# Designing a minibinder against a Planctomycetia DinB superfamily protein

The target was a DinB superfamily protein from Planctomycetia, possibly a single domain of it.

Target sequence: MSWNSQQFILEDLNLVHRYTLDMLSHVEDGLWFKQPQPGINTIAWQVGHIALVRYRLCLGLVRGESAGDSQLLPIAEYSRMFGKGSMPAKDPVAEYPSAGELRESLLAVHRQVMEEVPQLAESVLAEPCNITHPLFSTKGQAMRFCSKHEMLHVGQIGLLRRLLHCEIIR

Starting binder sequence: GFEEFELLILEALEELAEQNPDEKQFKKLAKLLLQEHQEVMKDFFDDDDDEEELEQLFEYIEEKMDEIFAEVKKKK

A model of the two together, with the target as the first chain:
Amino acid sequence: MSWNSQQFILEDLNLVHRYTLDMLSHVEDGLWFKQPQPGINTIAWQVGHIALVRYRLCLGLVRGESAGDSQLLPIAEYSRMFGKGSMPAKDPVAEYPSAGELRESLLAVHRQVMEEVPQLAESVLAEPCNITHPLFSTKGQAMRFCSKHEMLHVGQIGLLRRLLHCEIIR
Amino acid sequence: GFEEFELLILEALEELAEQNPDEKQFKKLAKLLLQEHQEVMKDFFDDDDDEEELEQLFEYIEEKMDEIFAEVKKKK
Repeated sequence: MSWNSQQFILEDLNLVHRYTLDMLSHVEDGLWFKQPQPGINTIAWQVGHIALVRYRLCLGLVRGESAGDSQLLPIAEYSRMFGKGSMPAKDPVAEYPSAGELRESLLAVHRQVMEEVPQLAESVLAEPCNITHPLFSTKGQAMRFCSKHEMLHVGQIGLLRRLLHCEIIR
Repeated sequence: GFEEFELLILEALEELAEQNPDEKQFKKLAKLLLQEHQEVMKDFFDDDDDEEELEQLFEYIEEKMDEIFAEVKKKK
């Protein structure tokens, strides 16, 4: 059986998604908003960031933003709160969505990716991105980069769990 | 491959250094962060050649921690 590019992309995205969920499952919701020291992003920030970036790289960049996408996550709000270069909130409990909302955005974006990406033609994966990035130039490469990006943030959640004295899964 | 992870990890260490004015605290947190990254990557890359390359990557990054901290503090 031969694997196409979509199957490899989805395998990696699924694997890292489950790792993210496993890391979060051992953290009580209230701890998602606790800063272990000033200036360090919270677990809530990491979850919002992961959801936003998966949306951008696997959906928005690939087929453009559509009106229904706001049902997956509040795109403008997540871009402001959790985008690259965003500052940690001074009061995360008051400023960020709840842990339940963040978890649902993470799940909803992943479900949508699992629905849309298998339907993409190989020629779509070879299309150039409409953004300039040092590590990818095509839509397929952007999606492959997404799992690597999330692996980085899983490690940062691991650090946060250690600083908050949570149980270590590995 | 691992060149992408090197760049991502170095960028994360630069951000950590920007958030931590104390070099001792930076090195403590950086070492913990590298341990977490290495554990995650080992779960995803299980070939014997990949494992050796990963160990060499993290050894290289650990050797650069003083340089990373110094470079970030020069930008103040």

All structures and binding outcomes here were computed from a model of the interface, and none was measured.

## L8Y and D43H

The first mutant carried L8Y and D43H, and its predicted effect was strongly negative. Leu8, in the binder's first helix, had rested against target Phe145 and Leu152; tyrosine kept both and also reached Leu135. In the second helix, Asp43 had hydrogen-bonded to target Tyr19, which histidine only grazed. Binder Glu4 and His37 also lost packing against the target. Either the missing hydrogen bond or crowding by the larger ring at position 8 could have been responsible.

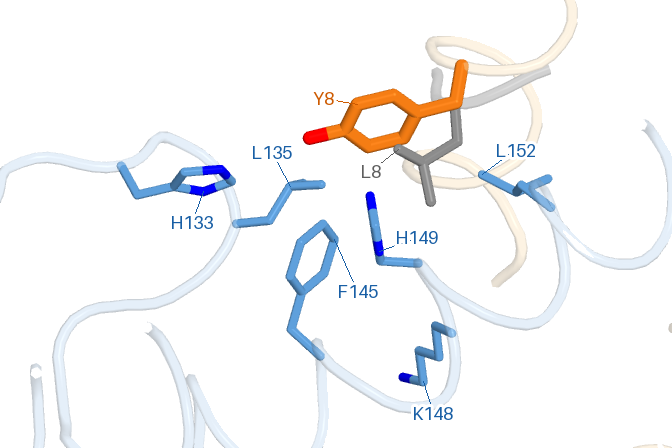
L8Y beside target Leu135, Phe145 and Leu152, with the old side chain in gray, the new one in orange and target residues in blue. In every panel, a dashed line is a polar contact in that particular model; the discussion ignores those that don't recur across predictions.

## E4L, F5L, E11L and N20D

With E4L, F5L, E11L and N20D, the binder underperformed badly in silico and could not be placed reliably on the target. In the parent sequence, Glu4 and Glu11 had formed salt bridges with target Lys148 and Lys84, Phe5 had lain against Lys148 and Met151, and Asn20 had hydrogen-bonded to Gln37. Leucine cannot pair with a lysine's charge, so losing both bridges together may have mattered, though no single replacement could be blamed.

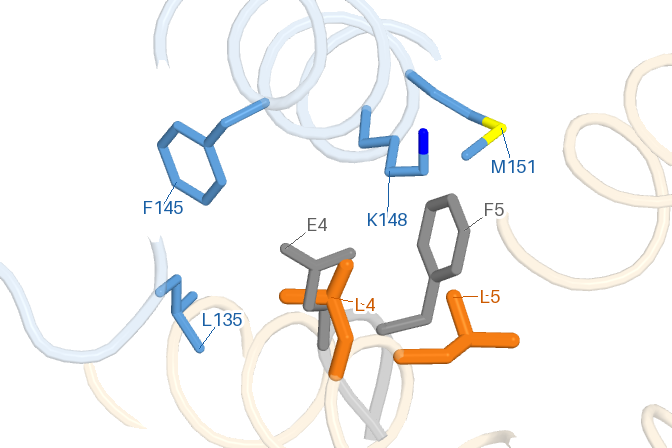
E4L and F5L with target Leu135, Phe145, Lys148 and Met151.

## E4R, L8P, E36D and E39F

The combination of E4R, L8P, E36D and E39F was expected to reduce affinity sharply. No dependable complex emerged, leaving only the old contacts to reason from. Arginine put a positive charge where Glu4 had paired with target Lys148, and proline probably disrupted the first helix at a hydrophobic contact. Aspartate shortened binder Glu36, which had reached across target Gly155 and Gly158 to Arg162. Glu39 had only brushed target Tyr19.

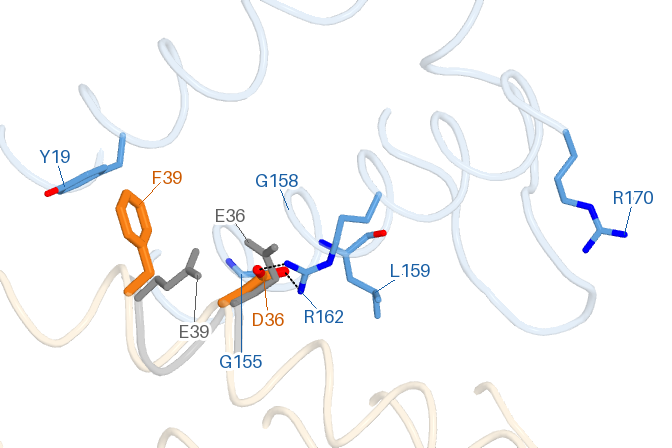
E36D and E39F with target Tyr19, Gly155, Gly158 and Arg162.

## L8Y, Q25L, D43Y and F44I

A large negative effect was predicted for L8Y, Q25L, D43Y and F44I, and the binding position was again uncertain. The replacements removed the side chains that had hydrogen-bonded to target Gln37 and Tyr19. They also put a smaller, branched residue in place of Phe44, whose ring had covered target Leu15, Val16, Tyr19 and Met151. Both mutants with Tyr8 had fared poorly, but both had also lost Asp43, so those effects could not be separated.

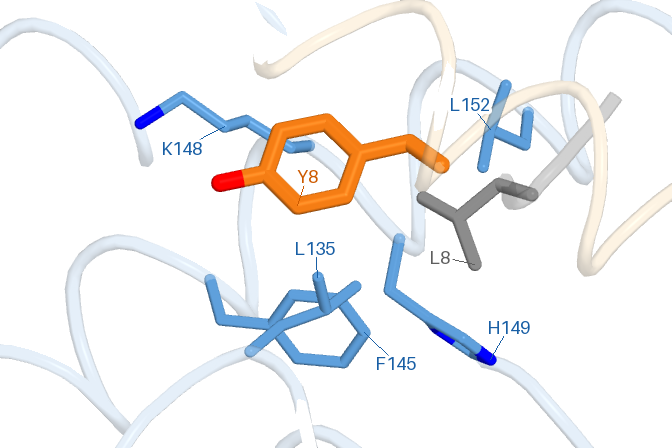
L8Y with target Leu135, Phe145, Lys148, His149 and Leu152.

## N20H and E36L

The mutant with N20H and E36L underperformed the parent sequence in silico. Histidine, in the binder's loop, preserved the hydrogen bond to target Gln37, although binder Gln25 lost its own bond to that residue. Leu36 settled against target Gly158 and Leu159, giving up the glutamate's contact with Gly155 and its salt bridge to Arg162. That lost charge pair was a plausible cause, and new packing by binder Glu4 and Leu32 apparently did not compensate.

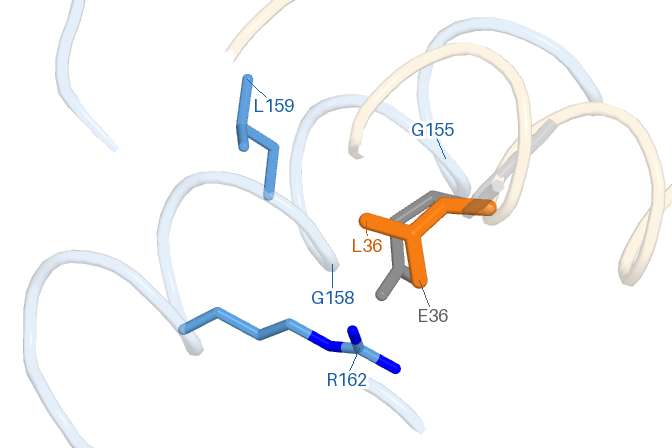
E36L with target Gly155, Gly158, Leu159 and Arg162.

## L8A, L29Y, L33K and V40I

Together, L8A, L29Y, L33K and V40I were expected to reduce affinity greatly, and the model found no convincing arrangement. All four altered hydrophobic contacts. Alanine trimmed the side chain facing target Phe145 and Leu152, while lysine brought a charge to where Leu33 had met Gln156 and Leu159. The other two added bulk, at position 29 against target Leu163 and at position 40 against Met151 and Val154. Several insults to the same nonpolar face may have added up.

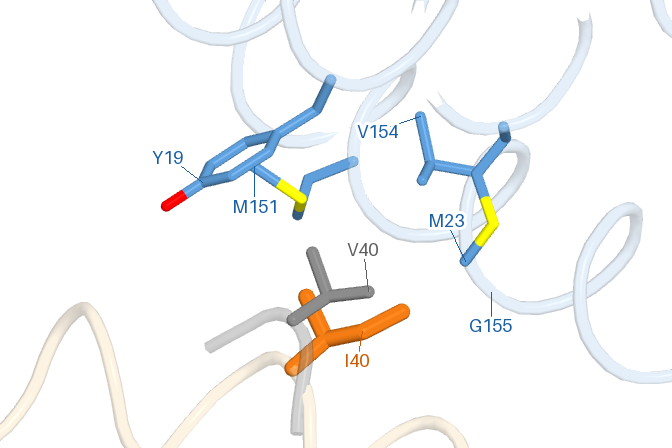
V40I with target Tyr19, Met151, Val154 and Gly155.

## H37I and E51L

For H37I with E51L, the predicted effect was strongly positive, and this mutant became the parent sequence. Binder His37 had touched target Leu152 and Gly155; isoleucine kept only Leu152. Around it, binder Leu8 gained contact with target His149, Ala12 with Leu152, and Leu32 with Arg162. Exchanging a polar ring for an aliphatic side chain may have let both helices seat more closely. Position 51, in the third helix, had no persistent target contact before or after, but an indirect contribution could not be excluded.

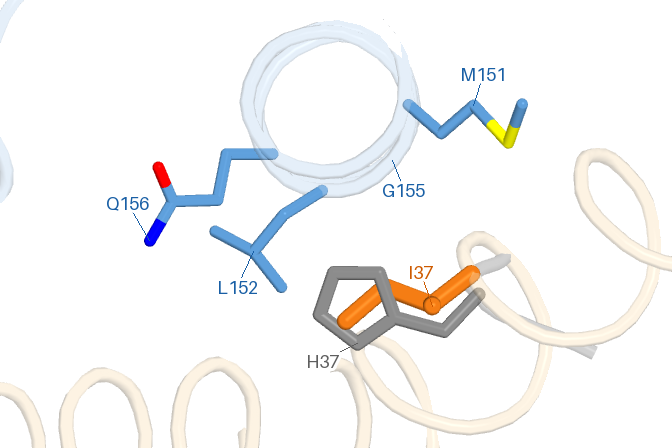
H37I with target Met151, Leu152, Gly155 and Gln156.

## L7W and Q35E

Adding L7W and Q35E left predicted affinity essentially unchanged, and the pair was not kept at this stage. Binder Leu7 had touched only target Leu135, whereas tryptophan spread over His133, Pro134, Leu135 and Phe145. Glu35 turned a glancing contact with target Arg162 into a salt bridge. Both looked chemically sensible, and the contacts did not explain the absence of a gain.

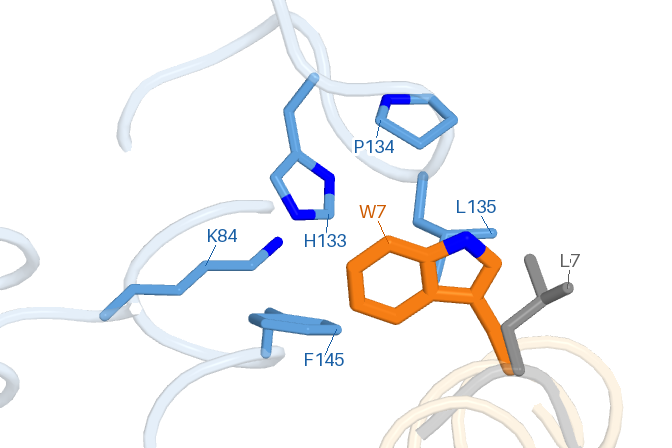
L7W with target His133, Pro134, Leu135 and Phe145.

## Q25E and L29M

The predicted effect of Q25E and L29M was neutral, so the parent sequence stayed. Glu25 abandoned the hydrogen bond to target Gln37, and binder Gln19 lost its bond to the Gly39 backbone. Met29 kept the leucine's contact with target Leu163 and extended to Gln37. Either these hydrogen bonds were worth little or the methionine offset their loss.

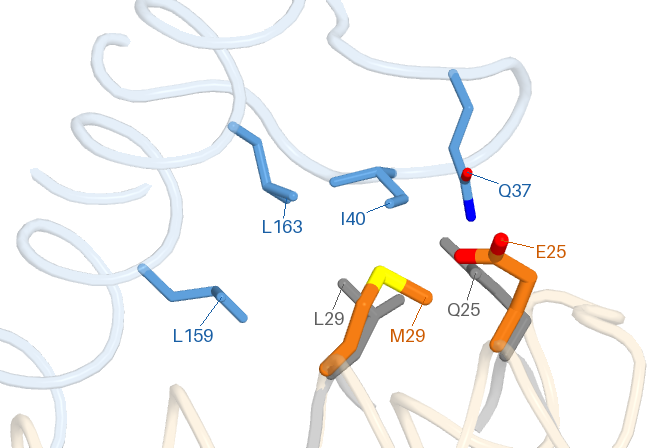
L29M and Q25E with target Gln37, Ile40, Leu159 and Leu163.

## L7W, A12Q, Q19N and Q35E

The set L7W, A12Q, Q19N and Q35E was expected to enhance affinity, and all four were carried forward. Trp7 and Glu35 made the same contacts as in their earlier appearance. Gln12 retained the alanine's contact with target Leu152 and was long enough to hydrogen-bond to Gln156, while binder Phe5 and Ile9 also closed in on Leu152. The shorter Asn19 stayed against target Gly39 but lost its backbone hydrogen bond, which binder Asn20 took over after leaving Gln37.

Since L7W and Q35E had been neutral as a pair, the gain probably required A12Q, Q19N or both, perhaps in concert with that pair.

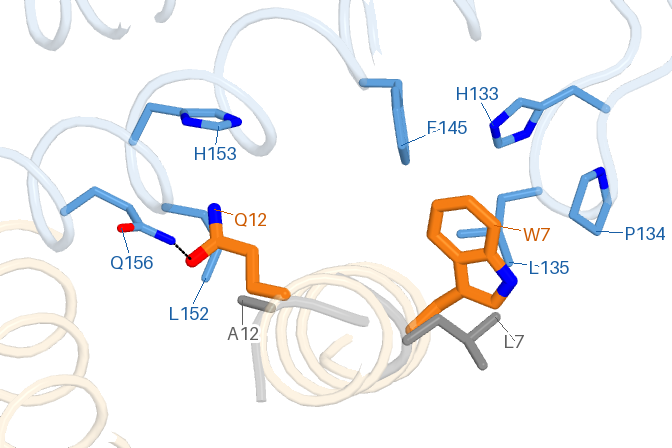
L7W and A12Q with target His133, Pro134, Leu135, Phe145, Leu152 and Gln156.

## F5E and K64E

F5E and K64E performed on a par with the new parent sequence in silico and were not retained. Binder Phe5 had lain against target Lys148, Met151 and Leu152. Glutamate kept only Lys148, now with a salt bridge, and binder Met41 took over from Val40 against Met151. A charge pair seemed an adequate trade for the ring. Position 64 made no lasting contact with the target in either form.

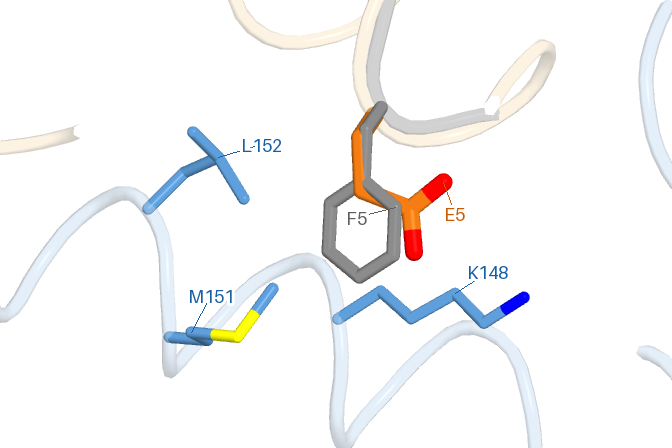
F5E with target Lys148, Met151 and Leu152.

## Q12I, N19S, L32N and L33Y

Predicted affinity fell steeply with Q12I, N19S, L32N and L33Y. Ile12 still touched target Leu152 and Gln156 but could not form the side-chain hydrogen bond. Ser19 stayed against Gly39, although binder Asn20 lost its bond there. Asn32 hydrogen-bonded to target Arg162 and Tyr33 to the Leu152 backbone, but neither kept the leucines' contact with Leu159. The new polar bonds were probably poor compensation for uncovering that hydrophobic side chain and losing the other bonds.

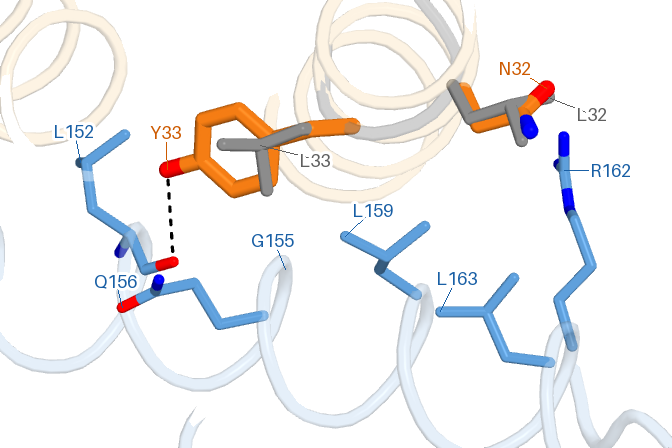
L33Y and L32N with target Leu152, Gly155, Gln156, Leu159 and Arg162.

## E4P and E39K

No appreciable change in affinity was predicted for E4P and E39K, and neither was adopted. Pro4 still touched target Lys148 but gave up the salt bridge and the contacts with Leu135 and Phe145. Proline is often tolerated in a helix's first turn, which may have helped here. Position 39 only skimmed target Tyr19 with either charge.

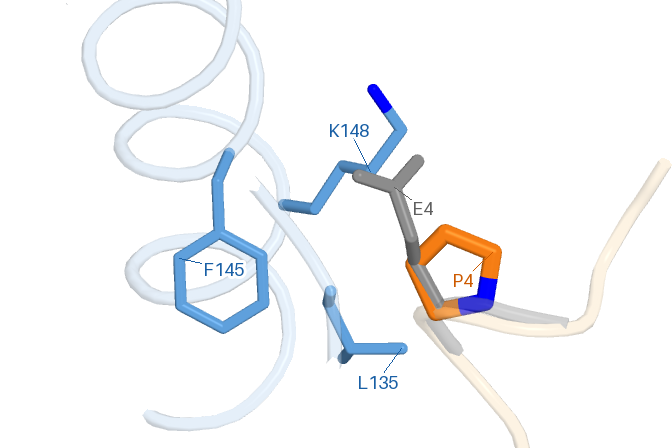
E4P with target Leu135, Phe145 and Lys148.

## F5E, E11P, L29M and L32M

The predicted effect of F5E, E11P, L29M and L32M was negative. Glu5 again paired with target Lys148, and the methionines reproduced the leucines' contacts, with Gln37 and Ile40 at position 29 and with Leu159 and Arg162 at position 32. Pro11 lost the salt bridge to target Lys84 and placed a helix breaker well inside the first helix. Farther away, binder Phe44 slipped off target Tyr19. Because F5E and L29M had each appeared in neutral mutants, E11P was the likeliest cause, though it was not isolated.

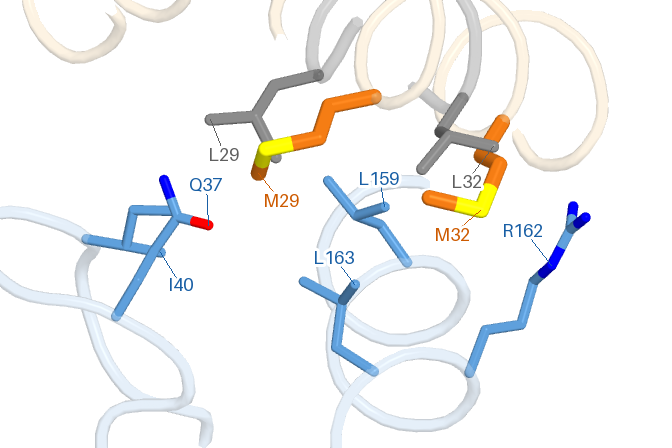
L29M and L32M with target Gln37, Ile40, Leu159 and Arg162.

## F5E and F44M

Pairing F5E with F44M made no real difference in silico, and the parent sequence was kept. Glu5 behaved as before. Met44 lost the phenylalanine's contact with target Leu15 but held Val16, Tyr19 and Met151, suggesting that a long, flexible hydrophobic side chain could stand in for the ring.

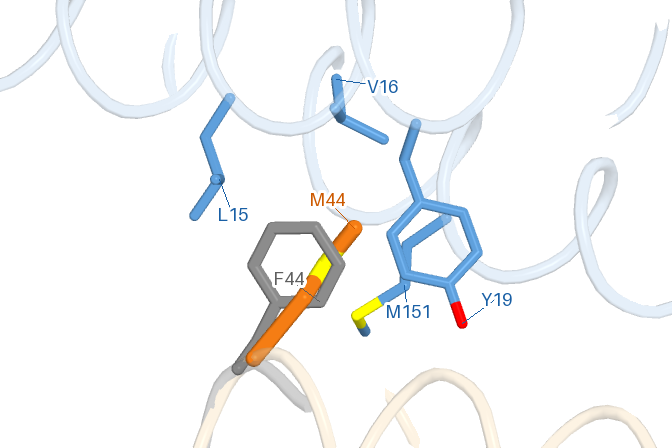
F44M with target Leu15, Val16, Tyr19 and Met151.

## E4A and M41L

E4A with M41L was expected to leave affinity about where it was, so neither was taken up. Ala4 touched only target Phe145, while Leu41 gained a contact with Met151 that the methionine had not maintained. As with Pro4, the salt bridge to target Lys148 appeared dispensable in this background.

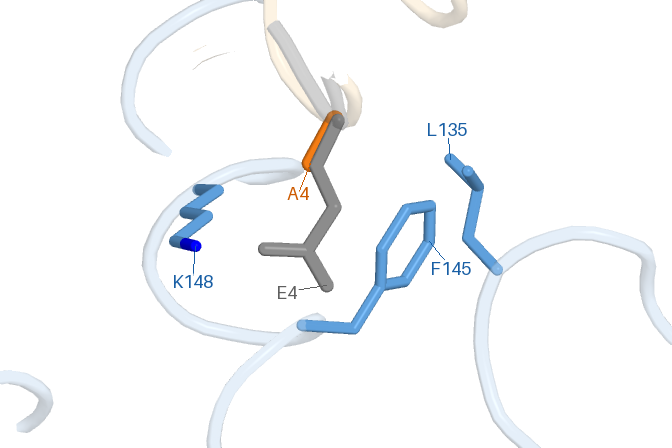
E4A with target Leu135, Phe145 and Lys148.

## The final design and what the predictions favored

The best design carried L7W, A12Q, Q19N, Q35E, H37I and E51L. It far outperformed the starting binder in silico, with a confidently modelled interface.

Final binder sequence: GFEEFEWLILEQLEELAENNPDEKQFKKLAKLLLEEIQEVMKDFFDDDDDLEELEQLFEYIEEKMDEIFAEVKKKK

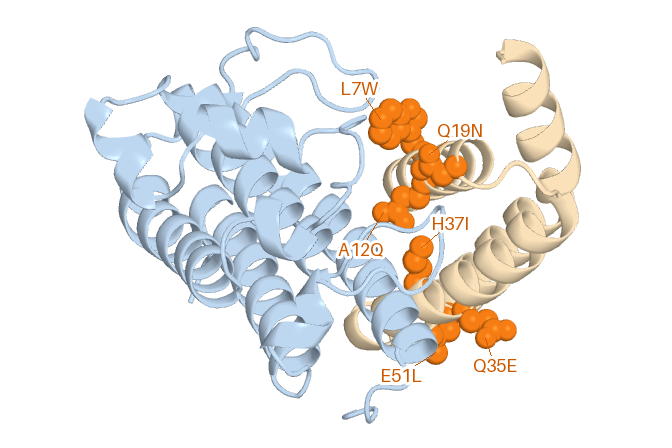
The final complex, with the target in pale blue, the binder in pale orange and side chains that differ from the start as orange spheres.

The predictions favored a hydrophobic face built from the binder's first two helices. Leu8 and Ile37 met target Leu152, Leu32 and Leu33 covered Leu159, and Val40 and Phe44 lay against Tyr19 and Met151. Aliphatic side chains suited most of this face, and the largest gain came with isoleucine at 37, alongside leucine at 51. Position 44 accepted phenylalanine or methionine, and position 7 leucine or tryptophan.

Around that core, the favored design placed acids at 11 and 36 for target Lys84 and Arg162, aspartate at 43 for Tyr19 and Arg170, and glutamine at 12 for Gln156. Binder positions 4, 5, 25 and 39 were more forgiving. The predictions argued against proline within the body of the first helix, polar replacements for the leucines over target Leu159, and altering Leu8, Glu36 or Asp43. Each of those warnings rested on mutants with several replacements, so they applied more firmly to the combinations than to any one residue.